# Changes to a minibinder against a Holdemania helix-turn-helix protein

The target was a helix-turn-helix domain-containing protein from Holdemania.

Target sequence: MSNELSHTIKLRIQALAKERGMSLYQLSQISGMTQSTVNNLMNRETSSPTIATIKRLCDGLGITLAEFFDTDDFTGLKTKPTPKEKK

Starting minibinder sequence: SDEDEDEEDEEIVEELNEMLIRFFIYLIKLRRKAADDGNVSADEKEIVEKALERLEDKLDKNDDLVDKDDKKDMIEEAEKLIDEIEKLQS

Predicted starting complex, target first:
């Protein structure tokens, strides 16, 4: 996963937690993930969030994947689904 | 098969995750466009259809690398977005 996309995902997670006054530990509790999983996701530059991890966070936050990605930060990326692209 | 299979599996999983994430972002861009002016081009619809087909094919060919419930949930959410886009077309 590109660093830009991964960074944008992490910023979105932080924004959602901030809106709700949640710590990363509280986020781990509602999503059913371990604290270390959430901390590694958020604090390691080399970690790449999986769609499954994002989905679990969304379920815990009470939002859909559509709501998660529905921000200008994501729609401003060049993100065509390119069947031939290999990264 | 020809290379280091463990490293190949990790690359496939990373590619699948990125494909799924980028596909959702693209669907959101189209839903915003459809909601704004009610218009998604034939080219954009074809990109979605081919991307979904390729994604499903890749998930099916690698079904031992991705949790079955996660796969089903994500495809269902994607199809729901596609349906919403179609409903927003006039």

All structures and binding effects described here were predicted by computation, not measured.

## E18G/R32E

The mutant E18G/R32E was predicted to bind more weakly than the starting design, which remained the baseline. Both changes lay in binder helix 1. Glycine lost the hydrogen bond and packing that E18 had made with target M1. R32 had formed salt bridges with target D70 and D72, whereas glutamate placed a negative charge beside D70. Lost contacts and repulsion may both have contributed.

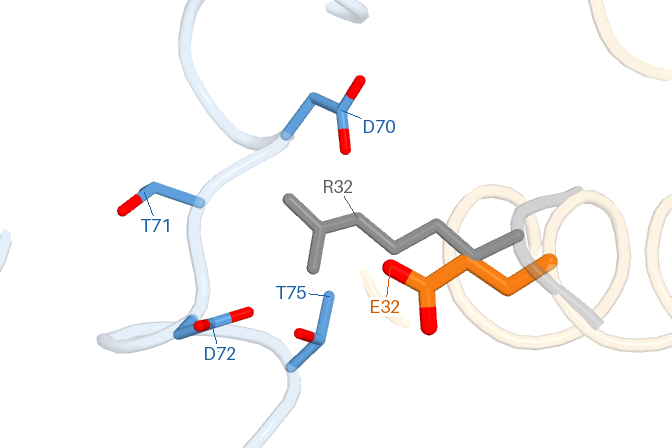
R32E beside target D70, T71, D72 and T75, with the old side chain gray, the new one orange and target residues blue. Throughout, dashed lines are the polar contacts of just the one model drawn; some don't hold up in repeat predictions, and the text doesn't count them.

## E15K/I21T

Predicted affinity decreased sharply with E15K/I21T. Binder position 15 made no steady contact as either residue, but I21 had packed against a hydrophobic patch of target L5, I9, I51, I54 and F69. The smaller, more polar threonine reached only target M1 and F69, and the pose shifted. Poor filling of this patch was the likelier cause.

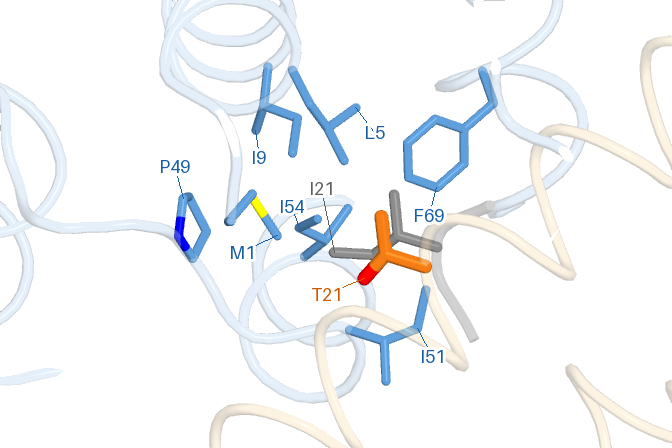
I21T with target L5, I9, I51, I54 and F69.

## L59F/M74I

L59F/M74I was a poorer predicted binder. In binder helix 2, F59 gained packing against target I51, K55 and L65, while in helix 3, isoleucine lost the contact of M74 with target I51. The pose shifted, and binder E77 lost its salt bridge to target K55. The added aromatic packing apparently did not compensate.

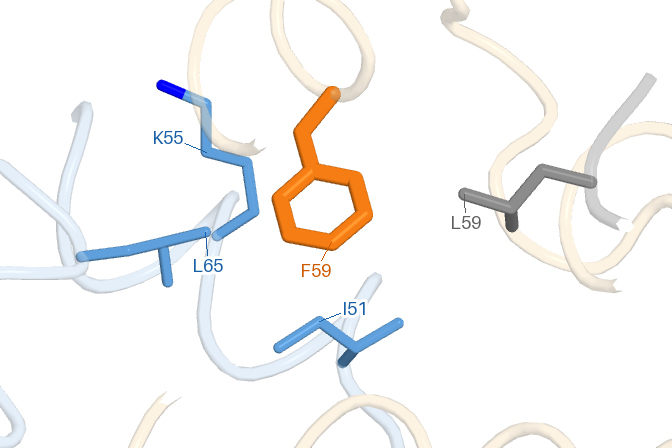
L59F near target I51, K55 and L65, with the old binder laid onto the new pose.

## N17V/I21L

The pair N17V/I21L was predicted to be harmful. Binder V17 packed against target M1, T50 and I51, but its nonpolar side chain could not replace the hydrogen bond from N17 to the I51 backbone. Leucine at 21 gained target M1 and lost I9 and I51, suggesting that shape mattered as well as hydrophobicity.

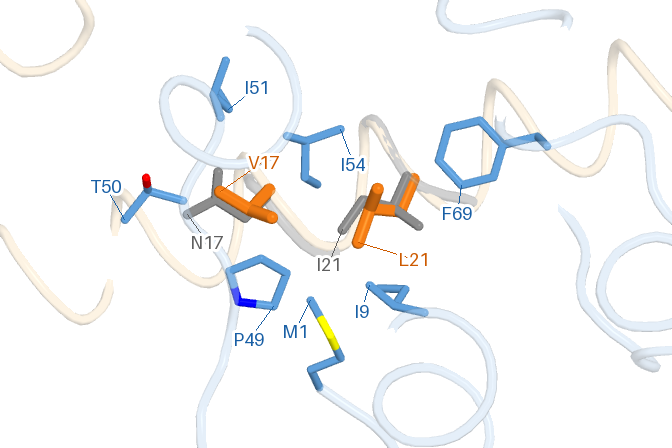
I21L and N17V with target M1, I9, T50, I51, I54 and F69.

## R32Y/M74I/E76K

The mutant R32Y/M74I/E76K was predicted to bind much worse. Binder Y32 hydrogen-bonded to target D70 and packed against T75, but lacked the charge for salt bridges. I74 again lost target I51, and binder position 76 made no steady contact before or after. Weakening separate parts of the interface together may have made the penalty so large.

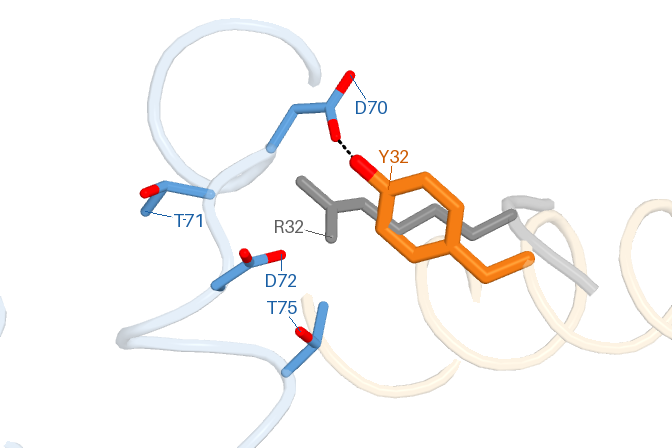
R32Y with target D70, T71, D72 and T75.

## I21D/Y26V/R32D

With I21D/Y26V/R32D, predicted affinity decreased greatly. The complex could not be modelled with confidence, so the new contacts were unknown. Aspartates replaced both the isoleucine facing the target's hydrophobic patch and the arginine facing its acidic residues, each a plausible mismatch. Valine also removed the binder ring that had rested against target K80 and P81.

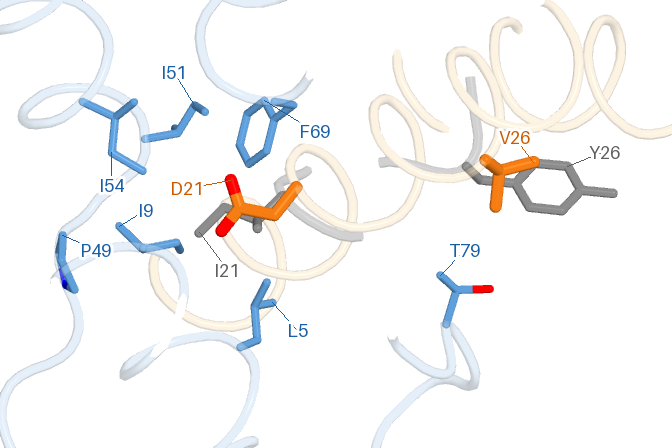
I21D and Y26V with target L5, I9, I51, I54, F69 and T79.

## I21Q/E77D

I21Q/E77D was predicted to bind far more weakly. In a shifted pose, binder Q21 hydrogen-bonded to the backbone of target P49 but lost I9, I54 and F69. The shorter D77 kept none of the contacts of E77, which had paired with target K55, packed against L65 and hydrogen-bonded to its backbone. Polarity at 21 and reduced reach at 77 were both plausible causes.

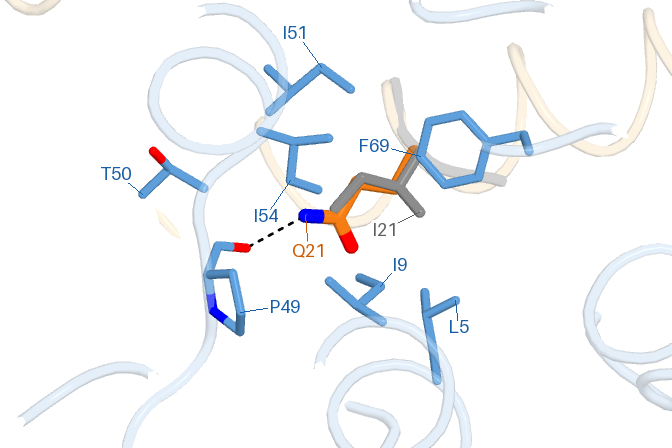
I21Q with target L5, I9, P49, I51, I54 and F69.

## N17Q/I21F

N17Q/I21F was predicted to be harmless, binding about as well as the baseline, and was not carried forward. Binder Q17 preserved the hydrogen bond to the target I51 backbone. F21 covered everything isoleucine had touched and added target M1, so the patch appeared to have room for an aromatic ring.

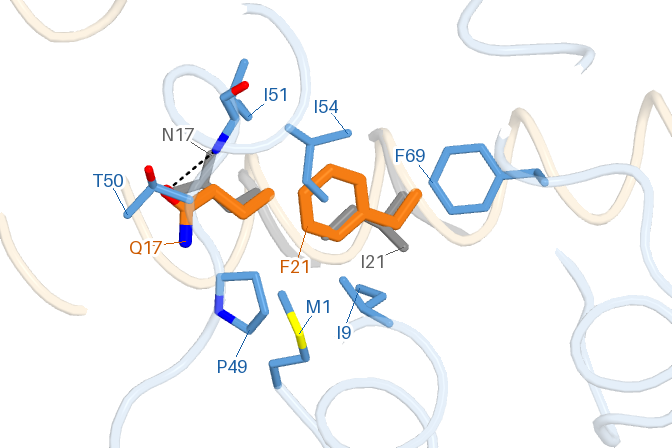
I21F and N17Q with target M1, I9, T50, I51, I54 and F69.

## R22A/I28V/E77Q

The mutant R22A/I28V/E77Q was predicted to bind more tightly and became the baseline. Binder A22 gave up target L5 and only grazed T79, K80 and P81, while V28 kept the packing against target A66, F69 and D70. Q77 retained the hydrogen bond and packing with target L65. It lost the salt bridge to target K55, but the binder's own D70 formed one instead. The contacts did not reveal which change produced the gain.

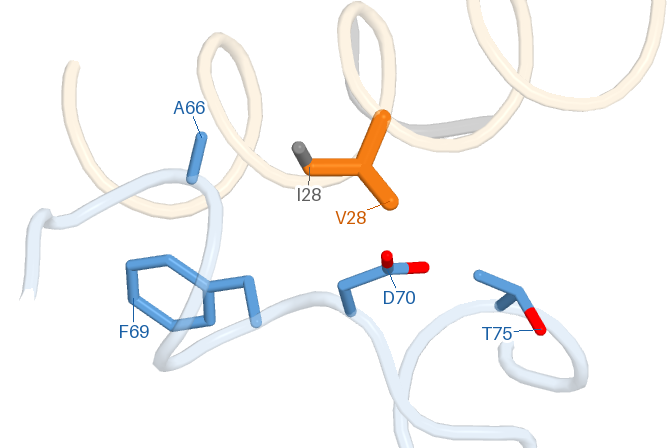
I28V with target A66, F69, D70 and T75.

## N17R/L81Y

Against this new baseline, N17R/L81Y was predicted to bind worse. Binder R17 still touched target T50 but lost the hydrogen bond to the I51 backbone, and binder I21 lost target I51 and I54. In helix 3, Y81 packed against target A66 as leucine had. The long arginine may have disturbed the neighboring hydrophobic packing.

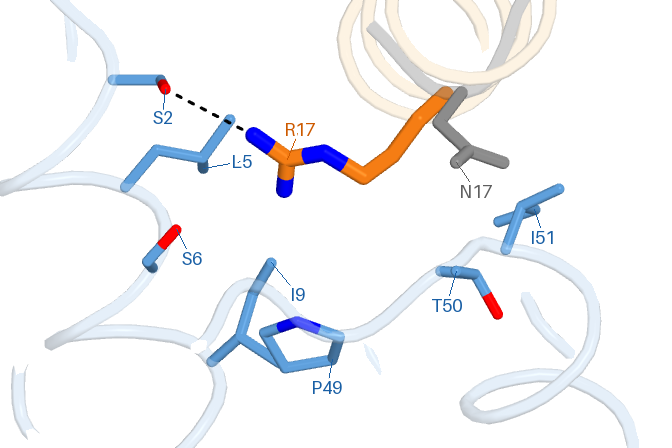
N17R with target S2, L5, P49, T50 and I51.

## K29E/Q77N

Predicted affinity decreased with K29E/Q77N. Binder K29 had packed against target T75 and hydrogen-bonded to the L77 backbone, whereas glutamate only brushed T75. N77 lost the hydrogen bond to target L65 and hardly reached that residue. Like aspartate earlier, asparagine seemed too short here, although the two changes were not separated.

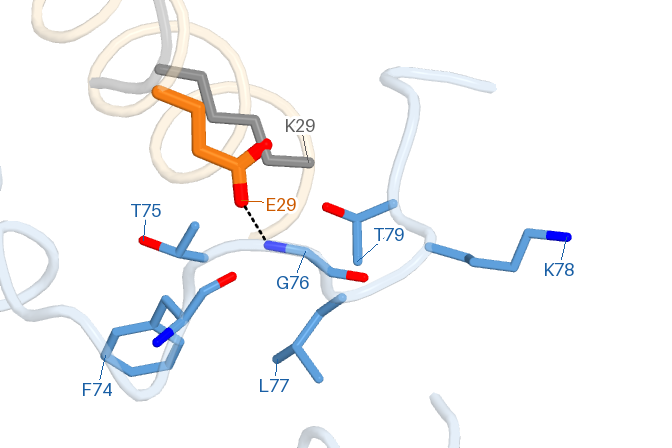
K29E with target F74, T75, L77 and K78.

## N17T/L20I

The pair N17T/L20I was predicted to be helpful and was carried forward as the baseline. Binder T17 kept the hydrogen bond to the target I51 backbone and packed against both T50 and I51, and I20 retained the contact with I51. Nearby, binder V13 gained target T50, although I21 lost target I51. Threonine's combination of a hydroxyl and a methyl may have suited this site, but L20I could equally have contributed.

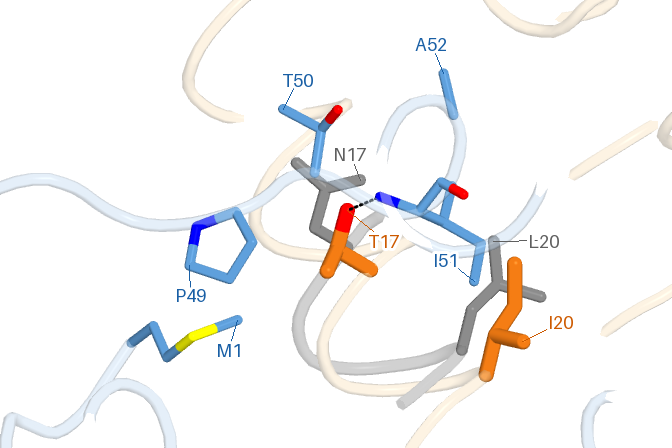
N17T and L20I with target P49, T50, I51 and A52.

## T17S/I21L

T17S/I21L was a poorer predicted binder than the updated baseline. Binder S17 made the same contacts as threonine despite lacking its methyl, and L21 exchanged target L5 for M1 and I51. These contacts did not clearly explain the decline, though both mutants carrying L21 had lost predicted affinity.

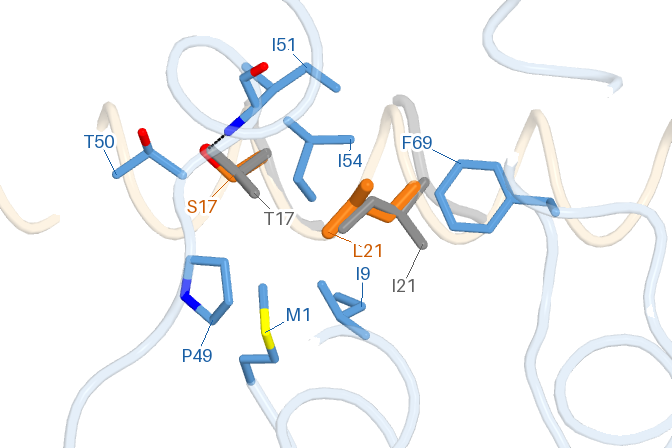
I21L and T17S with target M1, T50, I51, I54 and F69.

## R32H/A51T

Predicted affinity was essentially unchanged by R32H/A51T, and the baseline was kept. Binder H32 hydrogen-bonded to target D70 but lost the salt bridges to D70 and D72 and the contacts with T75. Binder position 51 made no steady contact as either residue. The salt bridges thus appeared dispensable in this background.

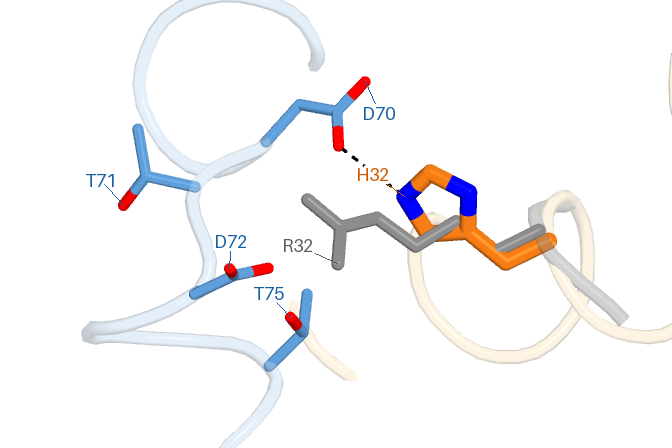
R32H, from R32H/A51T, with target D70, T71, D72 and T75.

## R32H/V40L

R32H/V40L was predicted to bind about as well as the baseline and was not adopted. Histidine again hydrogen-bonded to target D70, while position 40, in a binder loop, stayed clear of the target. Tyrosine had also bonded to D70, so its mutant's large predicted loss may have reflected its bulk, the accompanying changes or the earlier background.

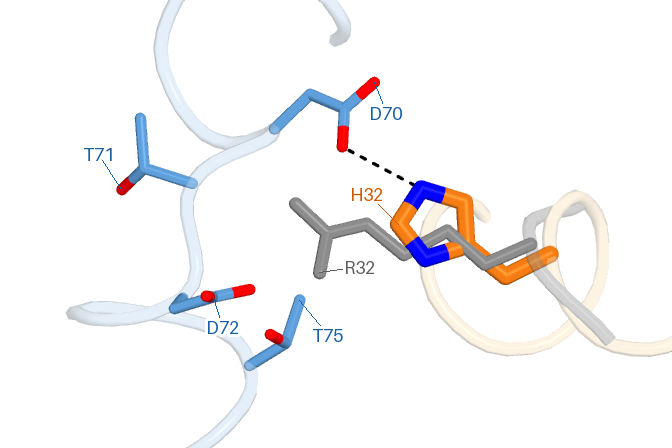
R32H, from R32H/V40L, with target D70, T71, D72 and T75.

## A22D/Q77H

A22D/Q77H was predicted to bind more weakly and was set aside. Binder A22 had no steady contact in this baseline, and aspartate only skimmed target K80 and P81. H77 kept the packing against target T64 but lost the hydrogen bond to the L65 backbone. That bond had also been missing with D77 and N77, making its loss the likelier explanation.

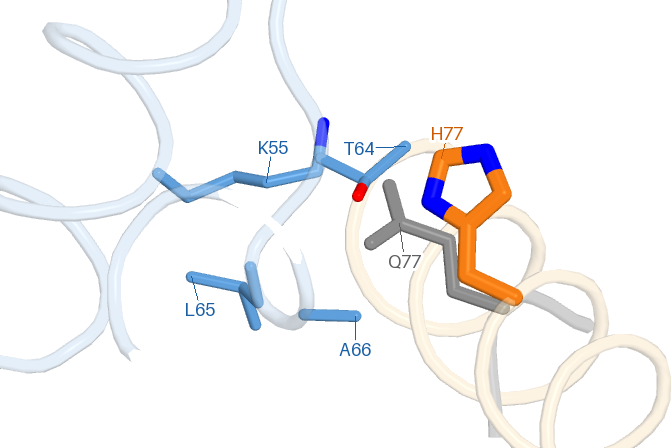
Q77H with target K55, T64, L65 and A66.

## The resulting design and the target's preferences

The best design combined R22A/I28V/E77Q with N17T/L20I. It was predicted to bind more tightly than the starting design, with a confidently modelled interface.

Final sequence: SDEDEDEEDEEIVEELTEMIIAFFIYLVKLRRKAADDGNVSADEKEIVEKALERLEDKLDKNDDLVDKDDKKDMIEQAEKLIDEIEKLQS

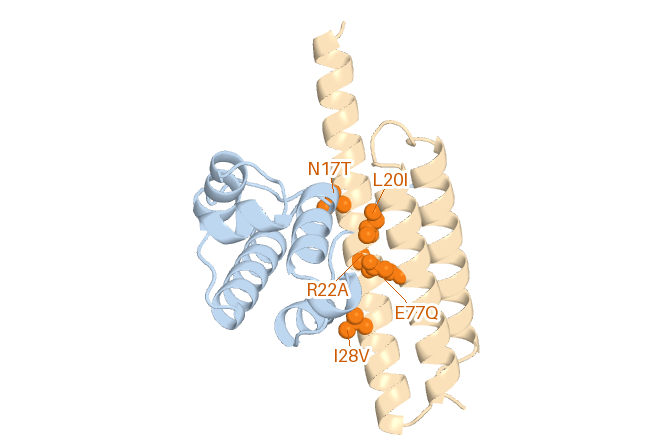
The whole final complex, with the target pale blue, the binder pale orange and side chains differing from the start shown as orange spheres.

The predictions favored a hydrophobic face on binder helix 1, with I20, I21, F24, I25 and V28 covering target L5, I51, I54, L65, A66, F69 and F74. Position 21 appeared the most sensitive: phenylalanine was tolerated in place of isoleucine, mutants with leucine fared worse, and those with polar or charged residues fared far worse.

Around this core, the favored designs hydrogen-bonded to the target backbone, reaching I51 from binder position 17 and L65 from position 77. Threonine and glutamine, respectively, occupied these positions in the best design. It also retained binder E18 against target M1, K29 against T75, and M74 against I51, K55 and L65. Binder R31 and R32 paired with target D70, with R32 also reaching D72, although histidine could substitute at 32. Binder D70 and D73 paired with target K55.

Because every mutant combined changes, these assignments remained inferences. On that basis, the predictions argued against polar side chains at binder position 21, acidic ones at 29 or 32, isoleucine at 74, and residues at 17 or 77 that gave up the hydrogen bonds to the target backbone.